Side-chain replacements in a nanobody designed against ribosomal protein bL21

The nanobody covered a patch of strands and adjoining loops, rich in acidic residues, on bL21, a protein of the bacterial large ribosomal subunit. All structures and outcomes described here were computed rather than measured, with each effect judged at the predicted interface.

Target sequence: MHAIFKTGGKQYRVKAGDEFNVEKLADAEAGSEITFDSVLAVGDGDDIAVGQPLVEGATVKATVVDNHRGPKIIVFKKKRRKKYRKKQGHRQSFTRIRITDVVAG

Starting nanobody sequence: EVQLVESGGGLVQTGDSLRLSCAASGSTSDIDSWAWFRQAPGKQRELVARVVKGEGTIYADFAKVRFTISRDTAKQTVYLQMSSLRPEDTAVYYCAVDIDDEKYWGQGTQVTVSS

Computed backbone of the complex, before any changes:
């Protein structure tokens, strides 16, 4: 059973057991259970239900593994002249989740 | 500006159920998520449950079986249905909302579960 769901402005194709990073889920601690209801498609093999835009009743369940920040990145603004102002670093925050179940509608 | 008013707290016995309510007023159209937190004496405030608009629901591990968060969008109200209450659920329960990465808190409602 696979699904496509949306969180943090991104789409993910998943099945139970998959583990990956998503955009940080505020206040979600390790061990928390998440139920995503923004399911765009769900199916098994060639039998796939596609939402308009969401598949009614379908959910993706996950457990939070941990929260972490990505590597520091430095963002420079484009300038027309030779001197640039240095920008401060930015680190994106991520939540690592493990898919525990994919429920068709 | 948003204002949050919790209700439904009180003294109950082990095994009882209780429904908390949180009514929001003011600039409610900008709310991105609704949450319940709790703080027991001598412990850190901790998430109980959160509903993120258009994405889904998060439950803390201790709450995932016994507690249910829900919303009534027409009434601008979020609920926490608590069942099979235990003495360790004794805490002040806070409603919170997020608007543009800012968190706004209610005053809290006391839940006390006697053995």
């Amino acid at each position: 059973m696979h699904a496509i769901f949306k969180t943090g402005g991104k789409q993910y194709r998943v099945k139970a057991g998959d583990e990956f990073n998503v955009e940080k889920l505020a206040d979600a601690e390790a061990g928390s259970e998440i139920t995503f209801d923004s399911v765009l498609a769900v199916g098994d093999g060639d039998d796939i239900a596609v939402g308009q835009p969401l598949v009614e009743g379908a959910t993706v369940k996950a457990t939070v593994v941990d929260n972490h920040r990505g590597p520091k990145i430095i963002v420079f603004k484009k300038k027309r002249r030779k001197k640039y102002r240095k920008k401060q670093g930015h680190r994106q925050s991520f939540t690592r989740i493990r898919i525990t179940d994919v429920v068709a509608g | 500006e948003v204002q949050l008013v919790e209700s439904g707290g009180g003294l109950v016995q082990t095994g009882d159920s209780l429904r908390l309510s949180c009514a929001a007023s003011g600039s409610t159209s900008d709310i991105d998520s609704w949450a319940w937190f709790r703080q027991a004496p001598g412990k850190q405030r901790e998430l109980v449950a959160r509903v993120v608009k258009g994405e889904g629901t998060i439950y803390a591990d201790f709450a995932k079986v016994r507690f249910t968060i829900s919303r009534d969008t027409a009434k601008q109200t979020v609920y926490l249905q608590m069942s099979s209450l235990r003495p360790e659920d004794t805490a002040v329960y806070y409603c919170a909302v997020d608007i543009d990465d800012e968190k706004y808190w209610g005053q809290g409602t006391q839940v006390t579960v006697s053995s």

Residues were numbered sequentially along each chain, not by an antibody convention. In the starting model, the binder's CDR2 ran alongside the target, with the backbones of E55, T57 and Y59 hydrogen-bonded to those of target D37, T35 and E33, respectively. Target D27 formed salt bridges with binder R50 and K103, rested against F37 and L47, and lay near the like-charged D98. Each candidate was made from, and compared with, the best design so far, called the reference.

Candidate 1. T57->R + Y59->M changed binder residues whose backbones paired with target T35 and E33. The predicted effect on binding was strongly detrimental. No reliable binding arrangement emerged, and the starting design remained the reference. Backbone hydrogen bonds do not require a particular side chain, but threonine and tyrosine both suit extended strands, so the pairing may have lost support. Neither replacement could be blamed individually.

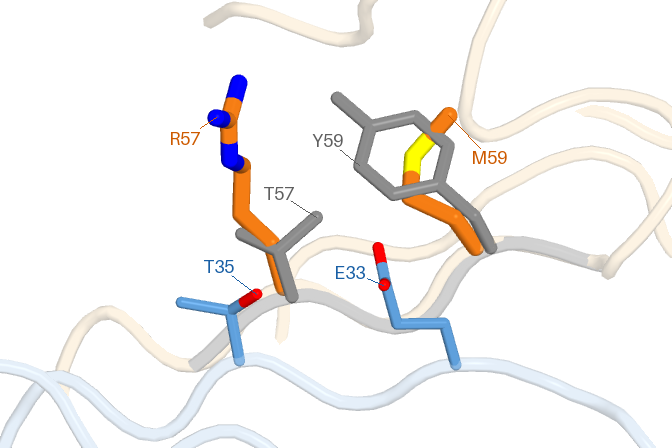
T57->R + Y59->M is overlaid on the reference pose near target E33 and T35, with old side chains gray, new ones orange and target residues blue. In every panel, a dashed line is a polar contact in that particular model; the discussion ignores those that don't recur across predictions.

Candidate 2. R50->E + T57->W altered the CDR2 arginine that bridged to target D27 and the threonine paired with target T35. The modelled consequence was that binding worsened sharply, and the binder could not be placed with confidence. Glutamate would set a negative charge beside the target's aspartate, plausibly turning attraction into repulsion, although the bulky tryptophan may also have contributed.

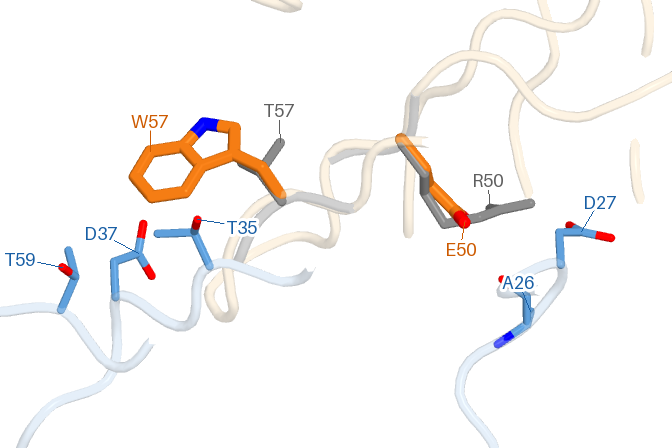
R50->E + T57->W is overlaid on the reference pose near target A26, D27, T35 and D37.

Candidate 3. R50->Y exchanged the binder's salt-bridging arginine at target D27 for a neutral aromatic residue. This variant was predicted to bind the target far worse, and its position was unresolved. Tyrosine can donate a hydrogen bond to a carboxylate, but that apparently could not substitute for arginine's charge and reach.

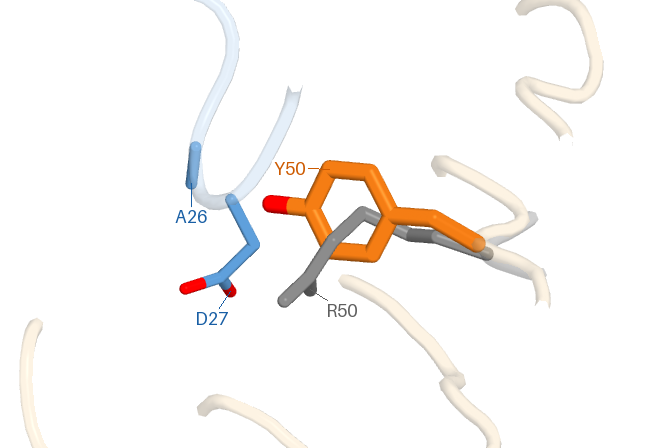
R50->Y is shown on the reference pose beside target A26 and D27.

Candidate 4. E55->G removed a CDR2 side chain that lay against target T7 and hydrogen-bonded to it and to the G8 backbone. The residue's main chain paired with target D37. The computed effect on binding was severely detrimental, leaving no dependable model of the complex. Besides giving up the side-chain contacts, glycine may have made the paired segment too flexible.

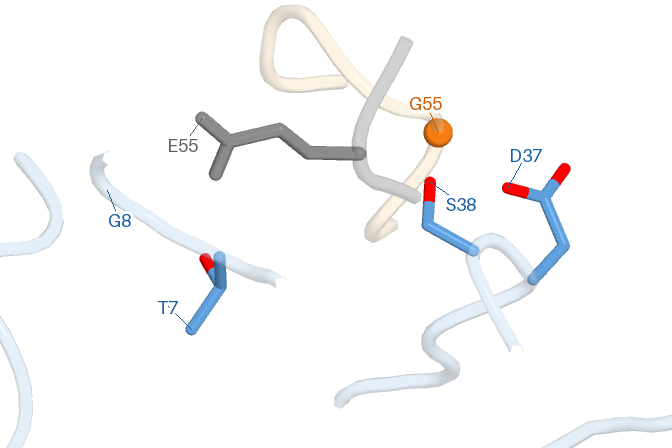
E55->G is shown with target T7, G8, D37 and S38.

Candidate 5. R50->D reversed the charge of the CDR2 residue that bridged to target D27. Predicted binding deteriorated greatly, and no trustworthy contacts could be assigned. A short acidic side chain would forfeit the salt bridge and probably repel the target's aspartate, which already had binder D98 nearby.

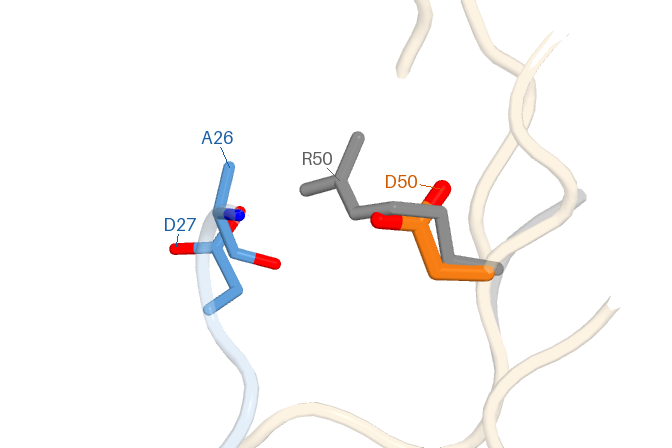
R50->D is superimposed on the reference pose next to target A26 and D27.

Candidate 6. R50->V put a small, branched hydrophobic residue in place of the binder arginine facing target D27. The variant was expected to bind much more weakly and had no well-defined placement. Because valine adds neither negative charge nor bulk, this suggested that losing the arginine was damaging in itself.

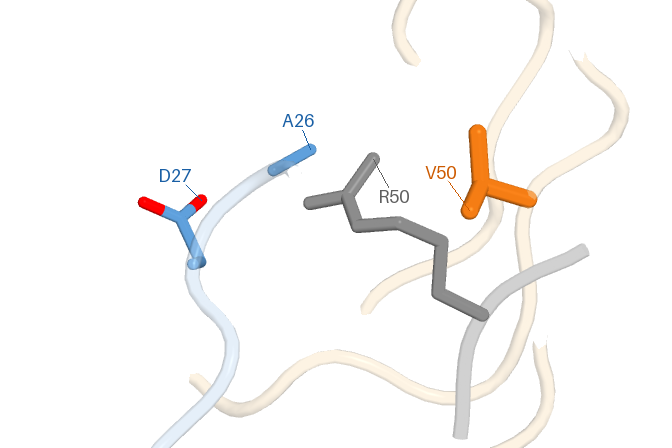
R50->V is shown beside target A26 and D27.

Candidate 7. R50->Y + G54->E changed the arginine at target D27 together with the CDR2 glycine whose backbone hydrogen-bonded to target S38. The effect on modelled binding was highly unfavorable, and the geometry of the complex was uncertain. R50->Y alone had already caused a large loss, so the glutamate's contribution could not be separated.

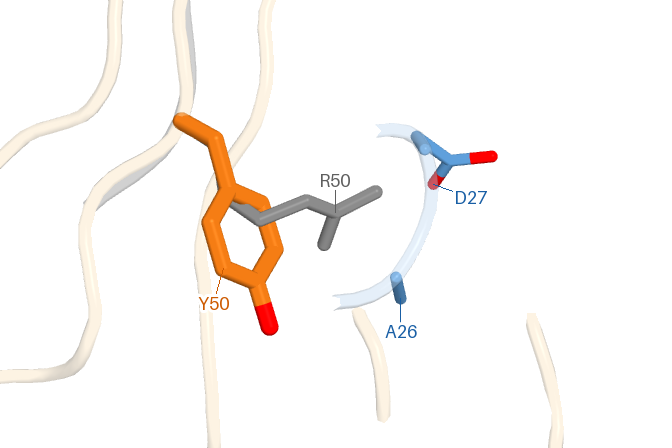
The R50->Y replacement of this pair is overlaid on the reference pose near target A26 and D27.

Candidate 8. G54->F added a large aromatic side chain where the binder's backbone met target S38. Binding worsened markedly in the prediction, with no convincing fit between the proteins. The ring may have crowded the interface, or the loop may have needed backbone angles readily available only to glycine.

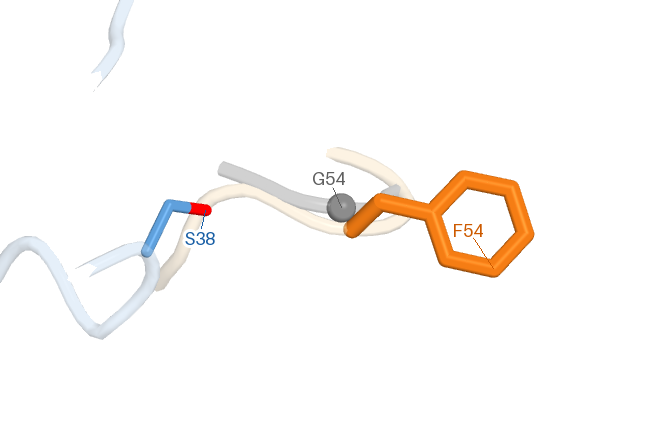
G54->F is shown on the reference pose beside target S38.

Candidate 9. E55->H + T57->L replaced the binder glutamate that contacted target T7, G8 and D37, and the threonine paired with target T35. The variant was computed to bind far worse and yielded no reliable contacts. Changing both residues may have disturbed the backbone pairing, but their separate effects were unknown.

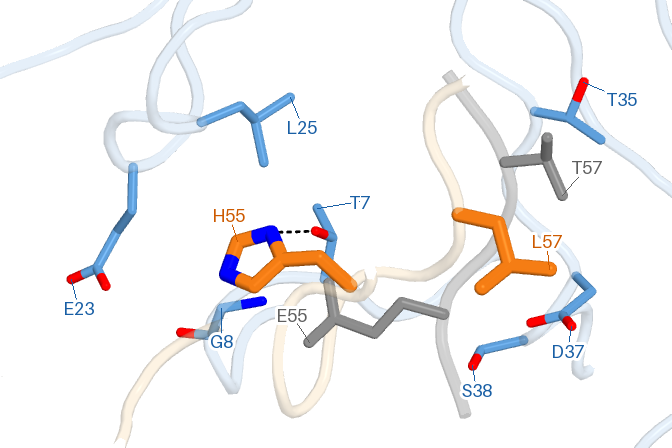
E55->H + T57->L is shown with target residues including T7, G8, T35 and D37.

Candidate 10. R50->F substituted a nonpolar ring for the binder arginine that bridged to target D27. The predicted effect on binding was very detrimental, and the binder's orientation was undetermined. As with tyrosine and valine, the likely cause was the missing positive charge, for which hydrophobic surface did not appear to compensate.

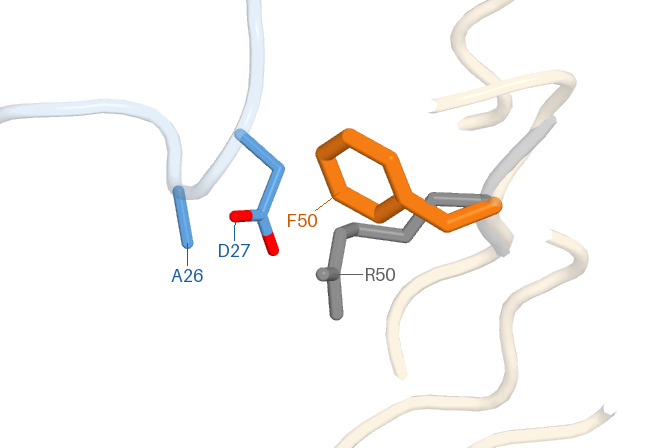
R50->F is overlaid on the reference pose near target A26 and D27.

Candidate 11. G54->A added a methyl group to the binder residue hydrogen-bonded to target S38. Modelled binding fell steeply, and no credible complex was obtained. Sensitivity to so small an addition suggested that the position required glycine's conformational freedom or had almost no spare room.

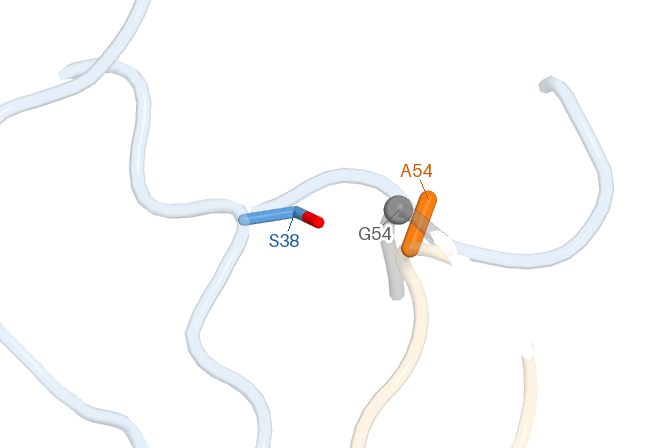
G54->A is shown beside target S38.

Candidate 12. I58->L moved the branch point of a CDR2 side chain that nestled against target A28 and I34. The variant was predicted to bind the target better and became the reference. Leucine kept the same partners, while binder D61 came into contact with target G31 and binder D98 no longer lay close to target D27. The altered shape may have let the binder settle differently, easing repulsion between the aspartates.

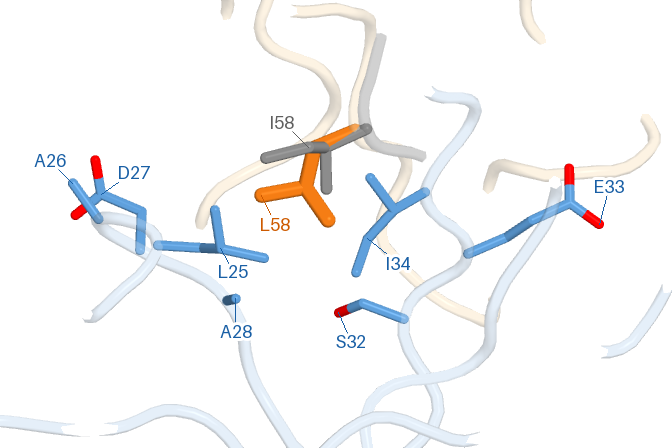
I58->L is shown with target residues including D27, A28, E33 and I34.

Candidate 13. G54->I, made in the reference carrying L58, placed a branched side chain at the binder's backbone contact with target S38. Its computed effect on binding was strongly detrimental, with no clear binding arrangement. Together with the alanine and phenylalanine results, this pointed to a need for glycine rather than for a side chain of some other size.

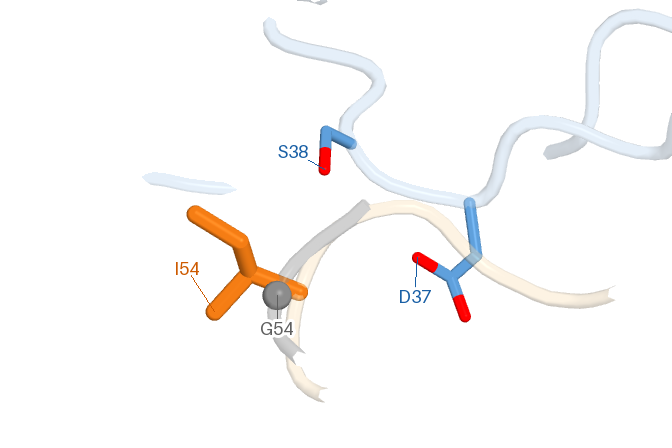
G54->I is superimposed on the reference pose near target D37 and S38.

Candidate 14. Y59->S exchanged an aromatic residue for a small polar one where the binder's backbone paired with target E33. Predicted binding improved, and S59 joined L58 in the reference. Serine preserved the pairing, although binder G54 lost its hydrogen bond to target S38 and binder L58 lost contact with target I34. The ring appeared dispensable, but the contacts did not explain the gain.

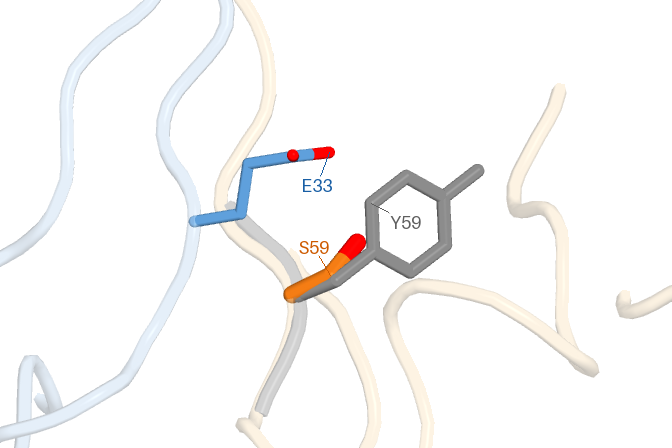
Y59->S is shown beside target E33.

Candidate 15. L58->T introduced a shorter, polar side chain where the binder's leucine rested on target A28. This variant was expected to bind far worse, and it could not be positioned reliably. Since both isoleucine and leucine had been accommodated, threonine probably offered too little nonpolar surface or buried a hydroxyl without a partner.

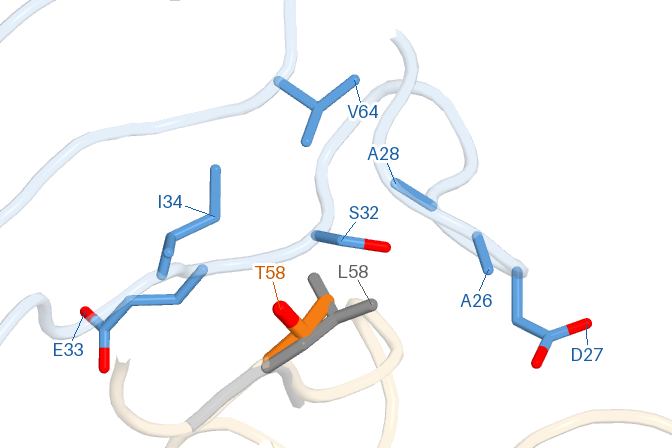
L58->T is overlaid on the reference pose among target residues including A28, S32 and I34.

Candidate 16. E55->V + K103->R changed the CDR2 glutamate contacting target T7, G8 and D37, and the CDR3 lysine bridging to target D27. The predicted effect on binding was favorable, and both replacements entered the reference. Binder V55 gave up target T7 and G8, but retained the backbone pairing with D37 and leaned against F36. Binder R103 kept the salt bridge, and the bond from binder G54 to target S38 returned. Valine favors extended backbones, unlike glycine, and suits an aromatic neighbor, while arginine can engage a carboxylate more broadly than lysine. Either replacement, or both, could have produced the gain.

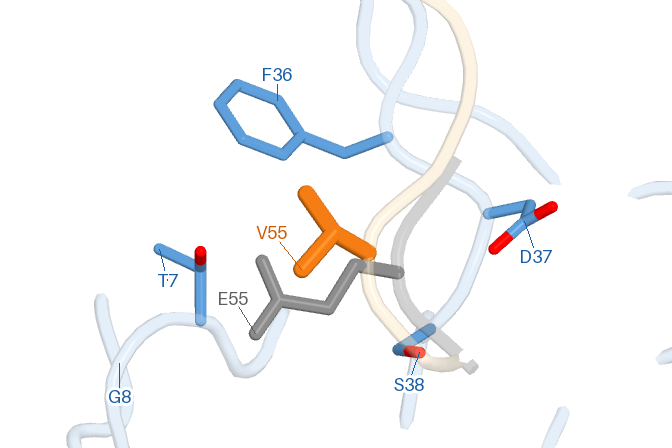
The E55->V replacement of this pair is shown with target T7, G8, F36, D37 and S38.

Candidate 17. R103->V replaced the CDR3 arginine that bridged to target D27 with a short nonpolar residue. Computed binding worsened, and the reference kept its arginine. Valine made no persistent contact with the target, and binder R50 lost a hydrogen bond it had made to the backbone of target A26. The charge at position 103 therefore seemed useful both directly and in steadying nearby interactions, although its removal cost less than replacing R50 had.

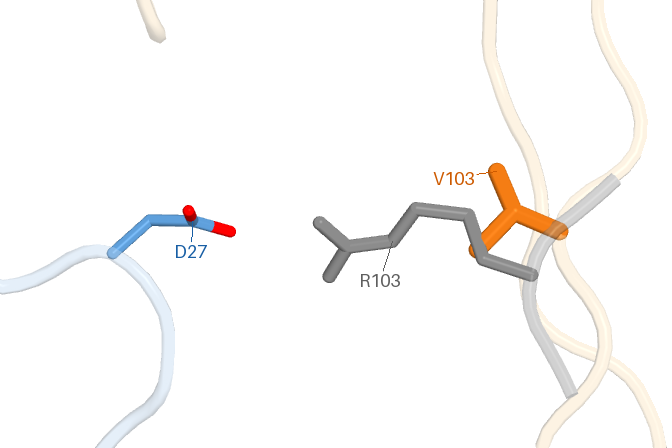
R103->V is shown beside target D27.

The best design was candidate 16, which carried E55->V + I58->L + Y59->S + K103->R. It was predicted to bind far better than the starting nanobody, although confidence in its modelled interface was only moderate.

Final nanobody sequence: EVQLVESGGGLVQTGDSLRLSCAASGSTSDIDSWAWFRQAPGKQRELVARVVKGVGTLSADFAKVRFTISRDTAKQTVYLQMSSLRPEDTAVYYCAVDIDDERYWGQGTQVTVSS

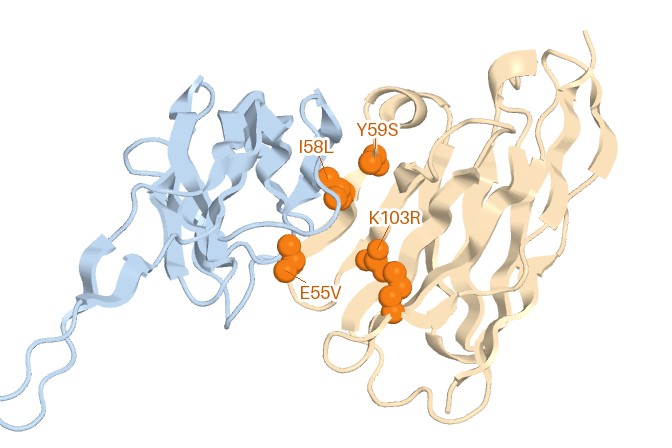
The final complex is shown with the target pale blue, the binder pale orange and the side chains that differ from the start as orange spheres.

Overall, the predictions favored positive charge around target D27, supplied by binder R50 and R103, with binder L47 lying against the same aspartate. They also favored an extended CDR2 whose backbone at positions 55, 57 and 59 paired with target D37, T35 and E33. The preferred segment had glycine at 54 beside target S38, valine at 55 against target F36, threonine at 57, leucine at 58 against target A28, and a small serine at 59. Support for V55 and T57 was less direct, because valine was introduced, and threonine replaced, only in combination with other changes. Binder framework residues D61 and K64 completed the interface at target G31 and E33.

The predictions disfavored acidic, aromatic or small hydrophobic residues at binder position 50, every side chain tried at 54, glycine at 55, a short polar residue at 58, and a short nonpolar one at 103. They thus pointed to a binder that answered target D27 with long basic side chains and held its CDR2 backbone against the target strand, with aliphatic side chains meeting the neighboring nonpolar surface.